Designing a nanobody against a bacterial polynucleotide kinase

The target, polynucleotide kinase (possibly a single domain of it): MEKTFAIDFDGVIHAYSRGWQASGDIYDKPIPGAREAMANLVSQGFQVAILTARLNPKFDDAPEQKKKIITWLAENEFAEGVHYHEVTNNKPSAIAYIDDRAVRFTNWDQTNEVLHDLVNKGGY

The starting binder, a nanobody of 124 residues: QVQLQESGGGLVQAGGSLRLSCAASEHTSSIKSSGWFRQAPGKEREFVAAIDWETGVAYYADSVKGRFTISRDNAKRTQYLQMSSLKPEDTAVYYCAAGGRNVLTILEERYDYWGQGTQVTVSS

The site of interest on the target comprises R35, I70, T71, A74 and E75 in helices, and the loop running from E77 to Y84. Numbering is sequential along each chain and follows no antibody scheme. All structures and binding effects here are inferred by computation, not measured. Each step mutates the current lead and is compared with it. The first lead is the starting nanobody, which cannot be placed on the target with confidence.

1. Is predicted binding gained or reduced with Y59→Q/L104→R? Reduced. The mutations replace an aromatic ring in the binder's CDR2 with a polar amide, and a hydrophobic side chain in CDR3 with a positive charge. Neither design docks reliably, so there are no contacts to explain the loss, and the two mutations cannot be judged separately.

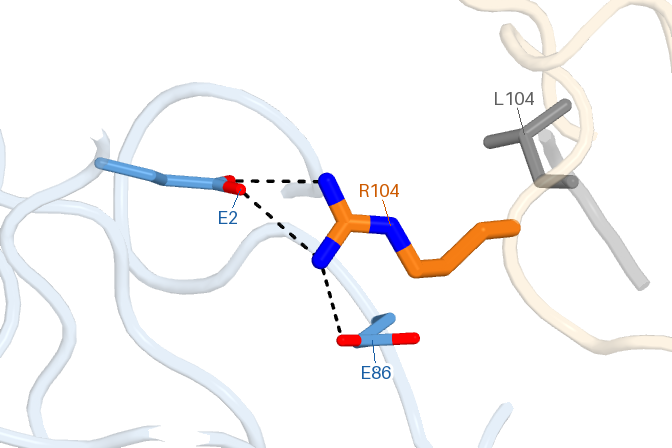
L104→R near target E2 and E86, with the old binder laid onto the new pose; in the close-ups the old side chain is gray, the new one orange and target residues blue. Throughout, dashed lines are the polar contacts of just the one model drawn; the text goes by what most predictions agree on, which may be fewer bonds.

2. Does L104→N improve predicted binding, or is it a liability? It's a liability. Asparagine is close to leucine in size but polar, so this CDR3 position may prefer a hydrophobic side chain. With the binding mode uncertain before and after, that is only a guess.

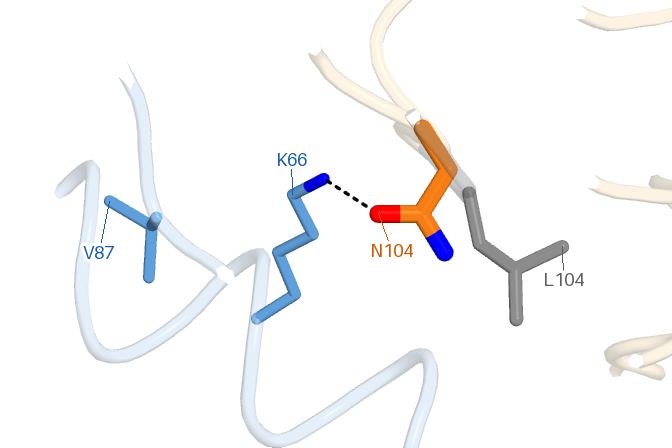
L104→N near target K66 and V87, with the old binder laid onto the new pose.

3. Between T105→P and the current lead, which is expected to bind more strongly? The current lead. Proline removes a hydroxyl and a backbone NH from CDR3 and restricts the loop's shape. Any of these could matter, but neither model offers dependable contacts to decide among them.

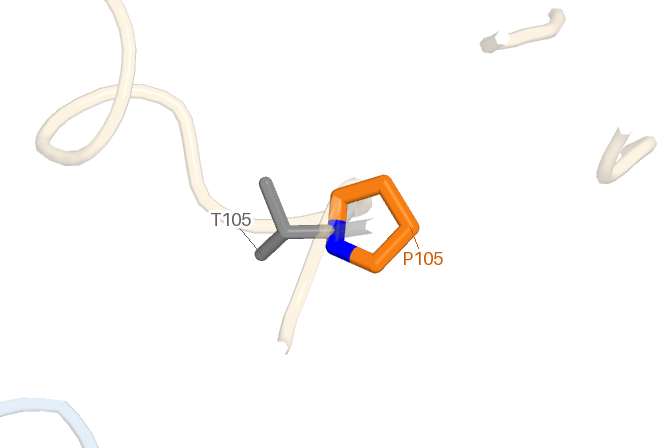
T105→P, with the old binder laid onto the new pose and no target residue close enough to draw.

4. What's the likely effect of L107→F? Likely a loss in binding. This CDR3 position stays hydrophobic but takes on a larger, flat ring. The nanobody still finds no convincing placement, so the cause is unclear.

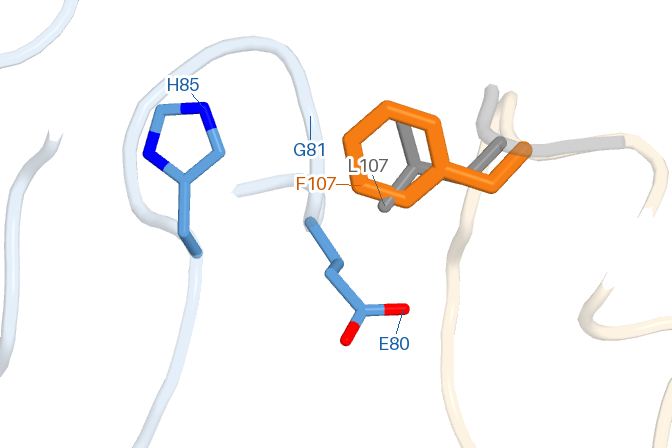
L107→F beside target E80, G81 and H85.

5. True or false: the Y59→T variant is predicted to outperform the current lead. False, it is expected to underperform. A short, branched side chain replaces the CDR2 tyrosine, keeping a hydroxyl but giving up the ring and its reach. Again there is no trustworthy interface to read, and the starting nanobody remains the lead.

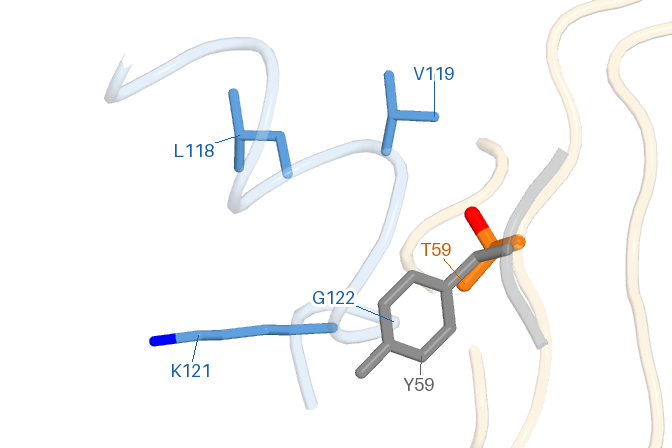
Y59→T near target L118, V119, K121 and G122, with the old binder laid onto the new pose.

6. Does N102→A leave predicted affinity as it is? No, it increases. With this CDR3 amide trimmed to a methyl group, the nanobody settles into a defined position on the target. A102 itself only grazes target I70, too little to explain the gain. Perhaps the smaller side chain lets the rest of the loop lie against the surface. N102→A is carried forward.

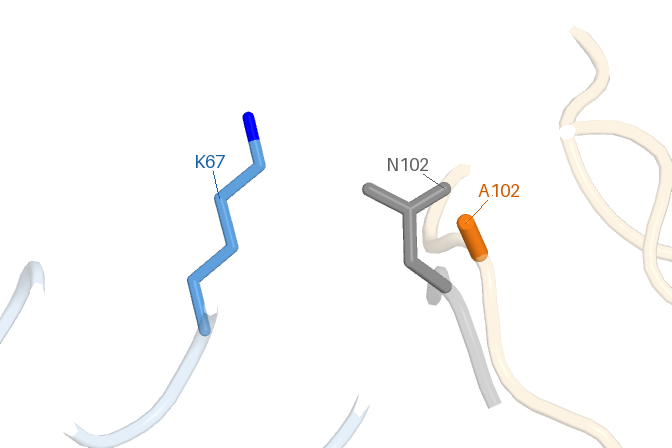
N102→A beside target K67.

7. Is modelled binding gained or reduced with L104→M? Greatly reduced. In the current lead, L104 rests against target A79, and its backbone hydrogen-bonds to the backbone of target E80. With methionine, the docking becomes uncertain again. Since asparagine also fares poorly here, and methionine is hydrophobic, the position seems to need leucine's compact, branched shape as well as its greasiness.

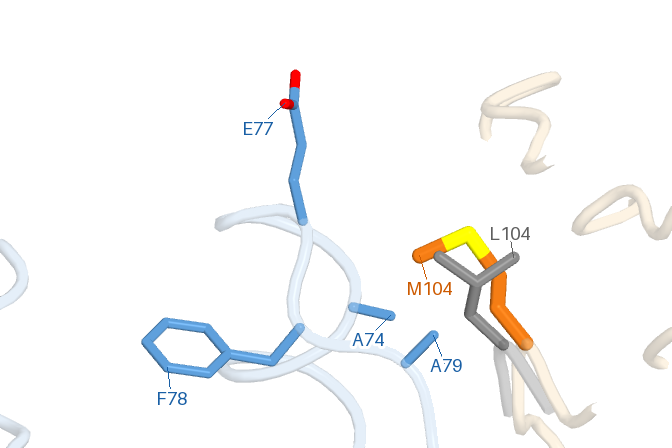
L104→M with target A74, E77, F78 and A79, the variant laid onto the earlier design's pose.

8. Does V103→N help predicted binding, or is it a liability? It's a serious liability. V103 in CDR3 lies against target I70, one hydrophobic side chain on another, whereas the asparagine variant has no reliable binding mode. An amide is probably a poor partner for isoleucine, which offers no side-chain hydrogen bonds to replace those made with water.

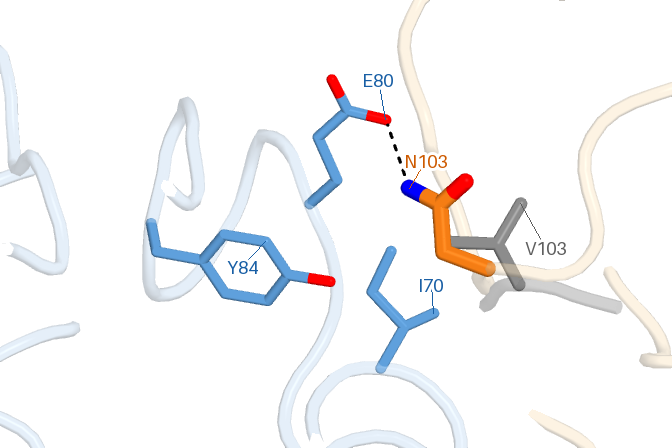
V103→N beside target I70, E80 and Y84.

9. Rank V57→L/I106→V against the current lead: which should bind more strongly? The variant appears much stronger. In CDR2, V57 touches target A74, and the longer leucine reaches E75 as well. In CDR3, V106 does what isoleucine did, sitting against target G81 and V82 and sharing a backbone hydrogen bond with E80. Elsewhere, binder E54 gains a salt bridge with target K67, and binder Y59 gains contact with E77 and H83. Binder T55 loses touch with E75, and L104 with A79. This suggests a resettling of the interface, for which neither mutation can take sole credit. Both are carried forward.

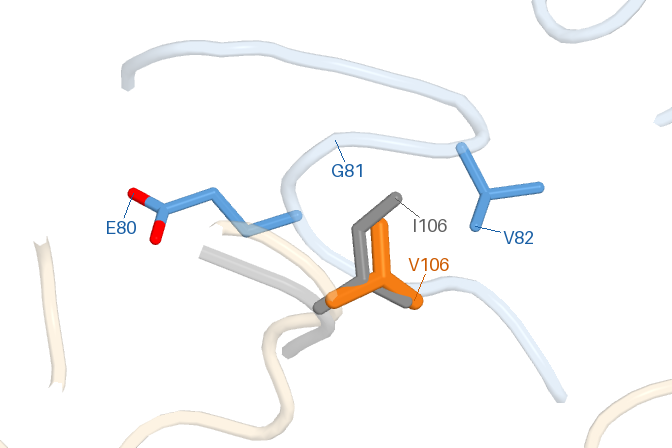
I106→V beside target E80, G81 and V82.

10. What's the likely effect of R101→Y? Binding probably weakens. R101 in CDR3 forms a salt bridge with target E80, while tyrosine makes no lasting contact with the target. The loss of that charge pairing is the simplest explanation.

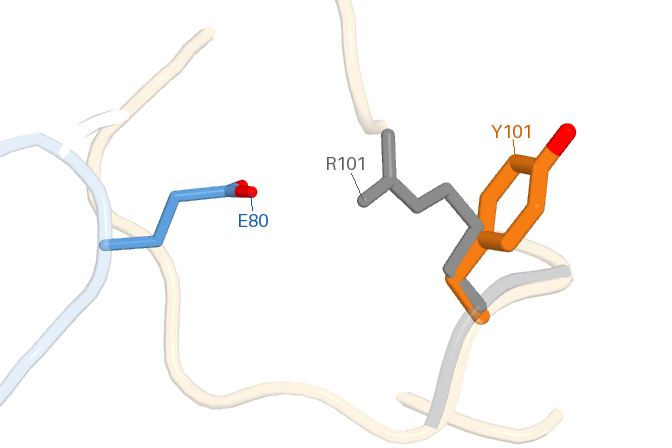
R101→Y beside target E80.

11. True or false: V103→P would beat the current lead in predicted binding. False, it would fall far short. Proline still touches target I70, as valine does, so that contact does not explain the drop. Its ring may strain the backbone just before L104, which hydrogen-bonds to the target. Taken with step 8, this suggests that position 103 needs both a hydrophobic side chain and an ordinary backbone.

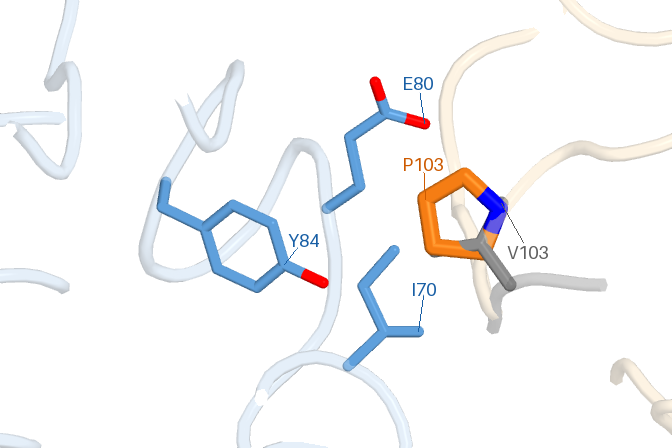
V103→P beside target I70, E80 and Y84.

12. Does Y59→F leave computed affinity intact? No, it drops sharply. Binder Y59 lies across target E77, A79, V82 and H83. Phenylalanine, lacking only the hydroxyl, keeps the hydrophobic A79 and V82 but loses the polar E77 and H83. The ring therefore seems to suit the greasy part of this patch, and the hydroxyl its polar edge. Threonine's poorer showing in step 5 is consistent with a need for both.

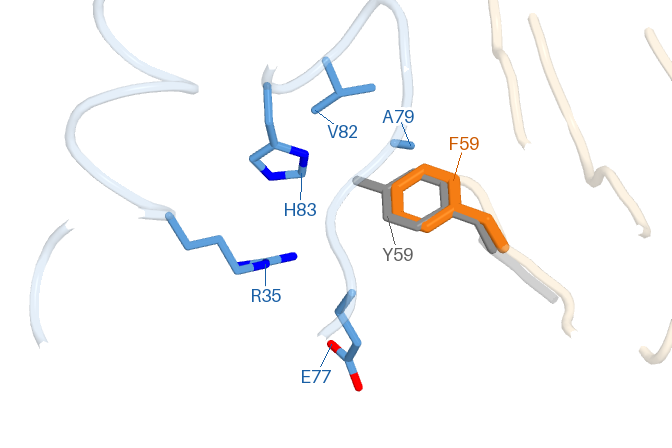
Y59→F beside target R35, E77, A79, V82 and H83.

13. Is predicted binding gained or reduced with T105→R? Reduced, by a wide margin. Binder T105 nestles against target E80 and hydrogen-bonds to both its side chain and its backbone. Arginine might seem a natural partner for glutamate, yet the variant can no longer be docked with confidence. The position probably needs a small hydrogen-bonding group at close range, which neither arginine nor the earlier proline supplies.

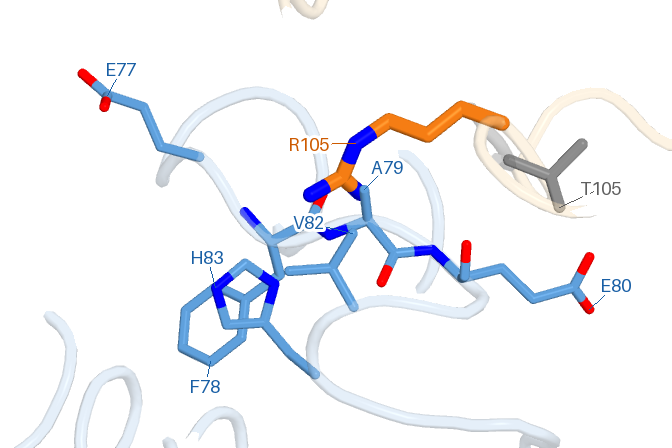
T105→R with target E77, F78, A79, E80, V82 and H83, the variant laid onto the earlier design's pose.

14. Does L57→P improve modelled binding, or is it a liability? It's a major liability. Binder L57 covers target A74 and E75, whereas proline touches E77 instead. Binder E54 loses its salt bridge with K67, and Y59 loses E77 and A79, although L104 regains A79. The short, rigid proline probably shifts CDR2 and takes its neighbours out of place.

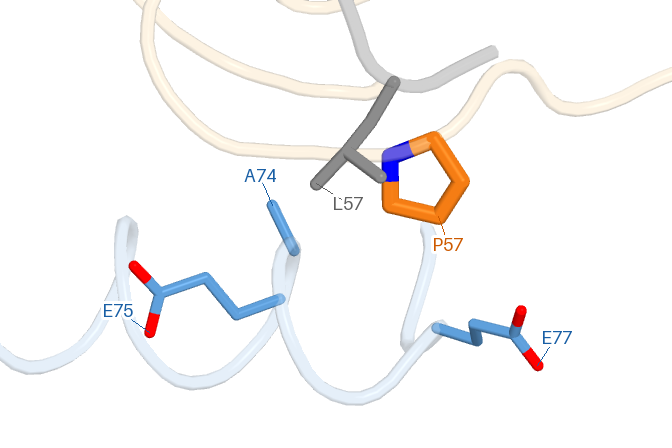
L57→P near target A74, E75 and E77, with the old binder laid onto the new pose.

15. Between D52→I and the current lead, which is expected to bind more strongly? The variant appears stronger. D52 in CDR2 has no consistent contact with the target, and isoleucine just brushes target A74. So light a touch hardly explains the gain, but removing an unpaired negative charge near a surface bearing E75, E77 and E80 may help. D52→I is carried forward.

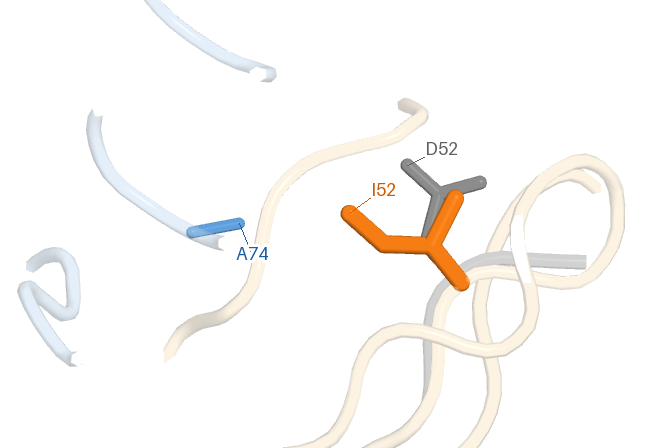
D52→I beside target A74.

The best design overall is D52→I/V57→L/N102→A/I106→V, which has a confidently modelled interface and is predicted to bind far better than the start. Its sequence: QVQLQESGGGLVQAGGSLRLSCAASEHTSSIKSSGWFRQAPGKEREFVAAIIWETGLAYYADSVKGRFTISRDNAKRTQYLQMSSLKPEDTAVYYCAAGGRAVLTVLEERYDYWGQGTQVTVSS

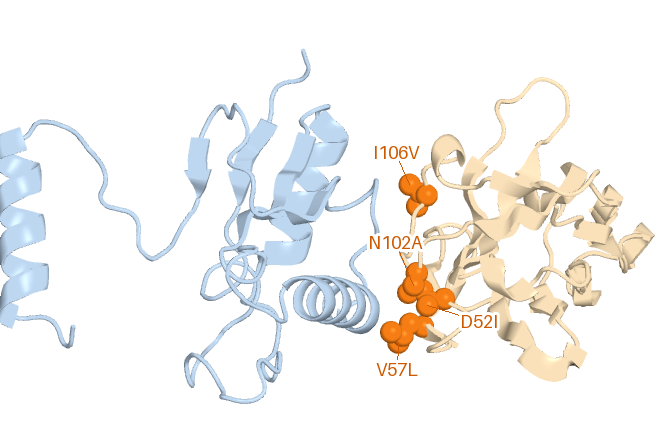
The whole final complex, with the target pale blue, the binder pale orange and the side chains that differ from the start as orange spheres.

What does this target want from a binder? The predictions favor a CDR3 built around target E80. Binder R101 and R110 form salt bridges with it, T105 hydrogen-bonds to it, and the backbones of L104 and V106 pair with its backbone. Medium-sized aliphatic side chains surround these polar contacts: V103 on target I70, L104 on A74, V106 on G81 and V82, and L107 on E80 and G81. Position 102 does better as a small alanine.

In CDR2, the predictions favor leucine at 57 over target A74 and E75, tyrosine with its hydroxyl at 59 across E77, A79, V82 and H83, and isoleucine over aspartate at 52. Framework K65 adds a salt bridge with target E77, though it sits close to the like charge of R35 and no step tests it.

The predictions disfavor proline at 57, 103 or 105, asparagine at 103 or 104, and the loss of the charge at 101 or of the small hydroxyl side chain at 105. Even mild-looking swaps such as Y59→F and L104→M are predicted to be costly, so matching the general chemistry of a side chain seems not to be enough at this site.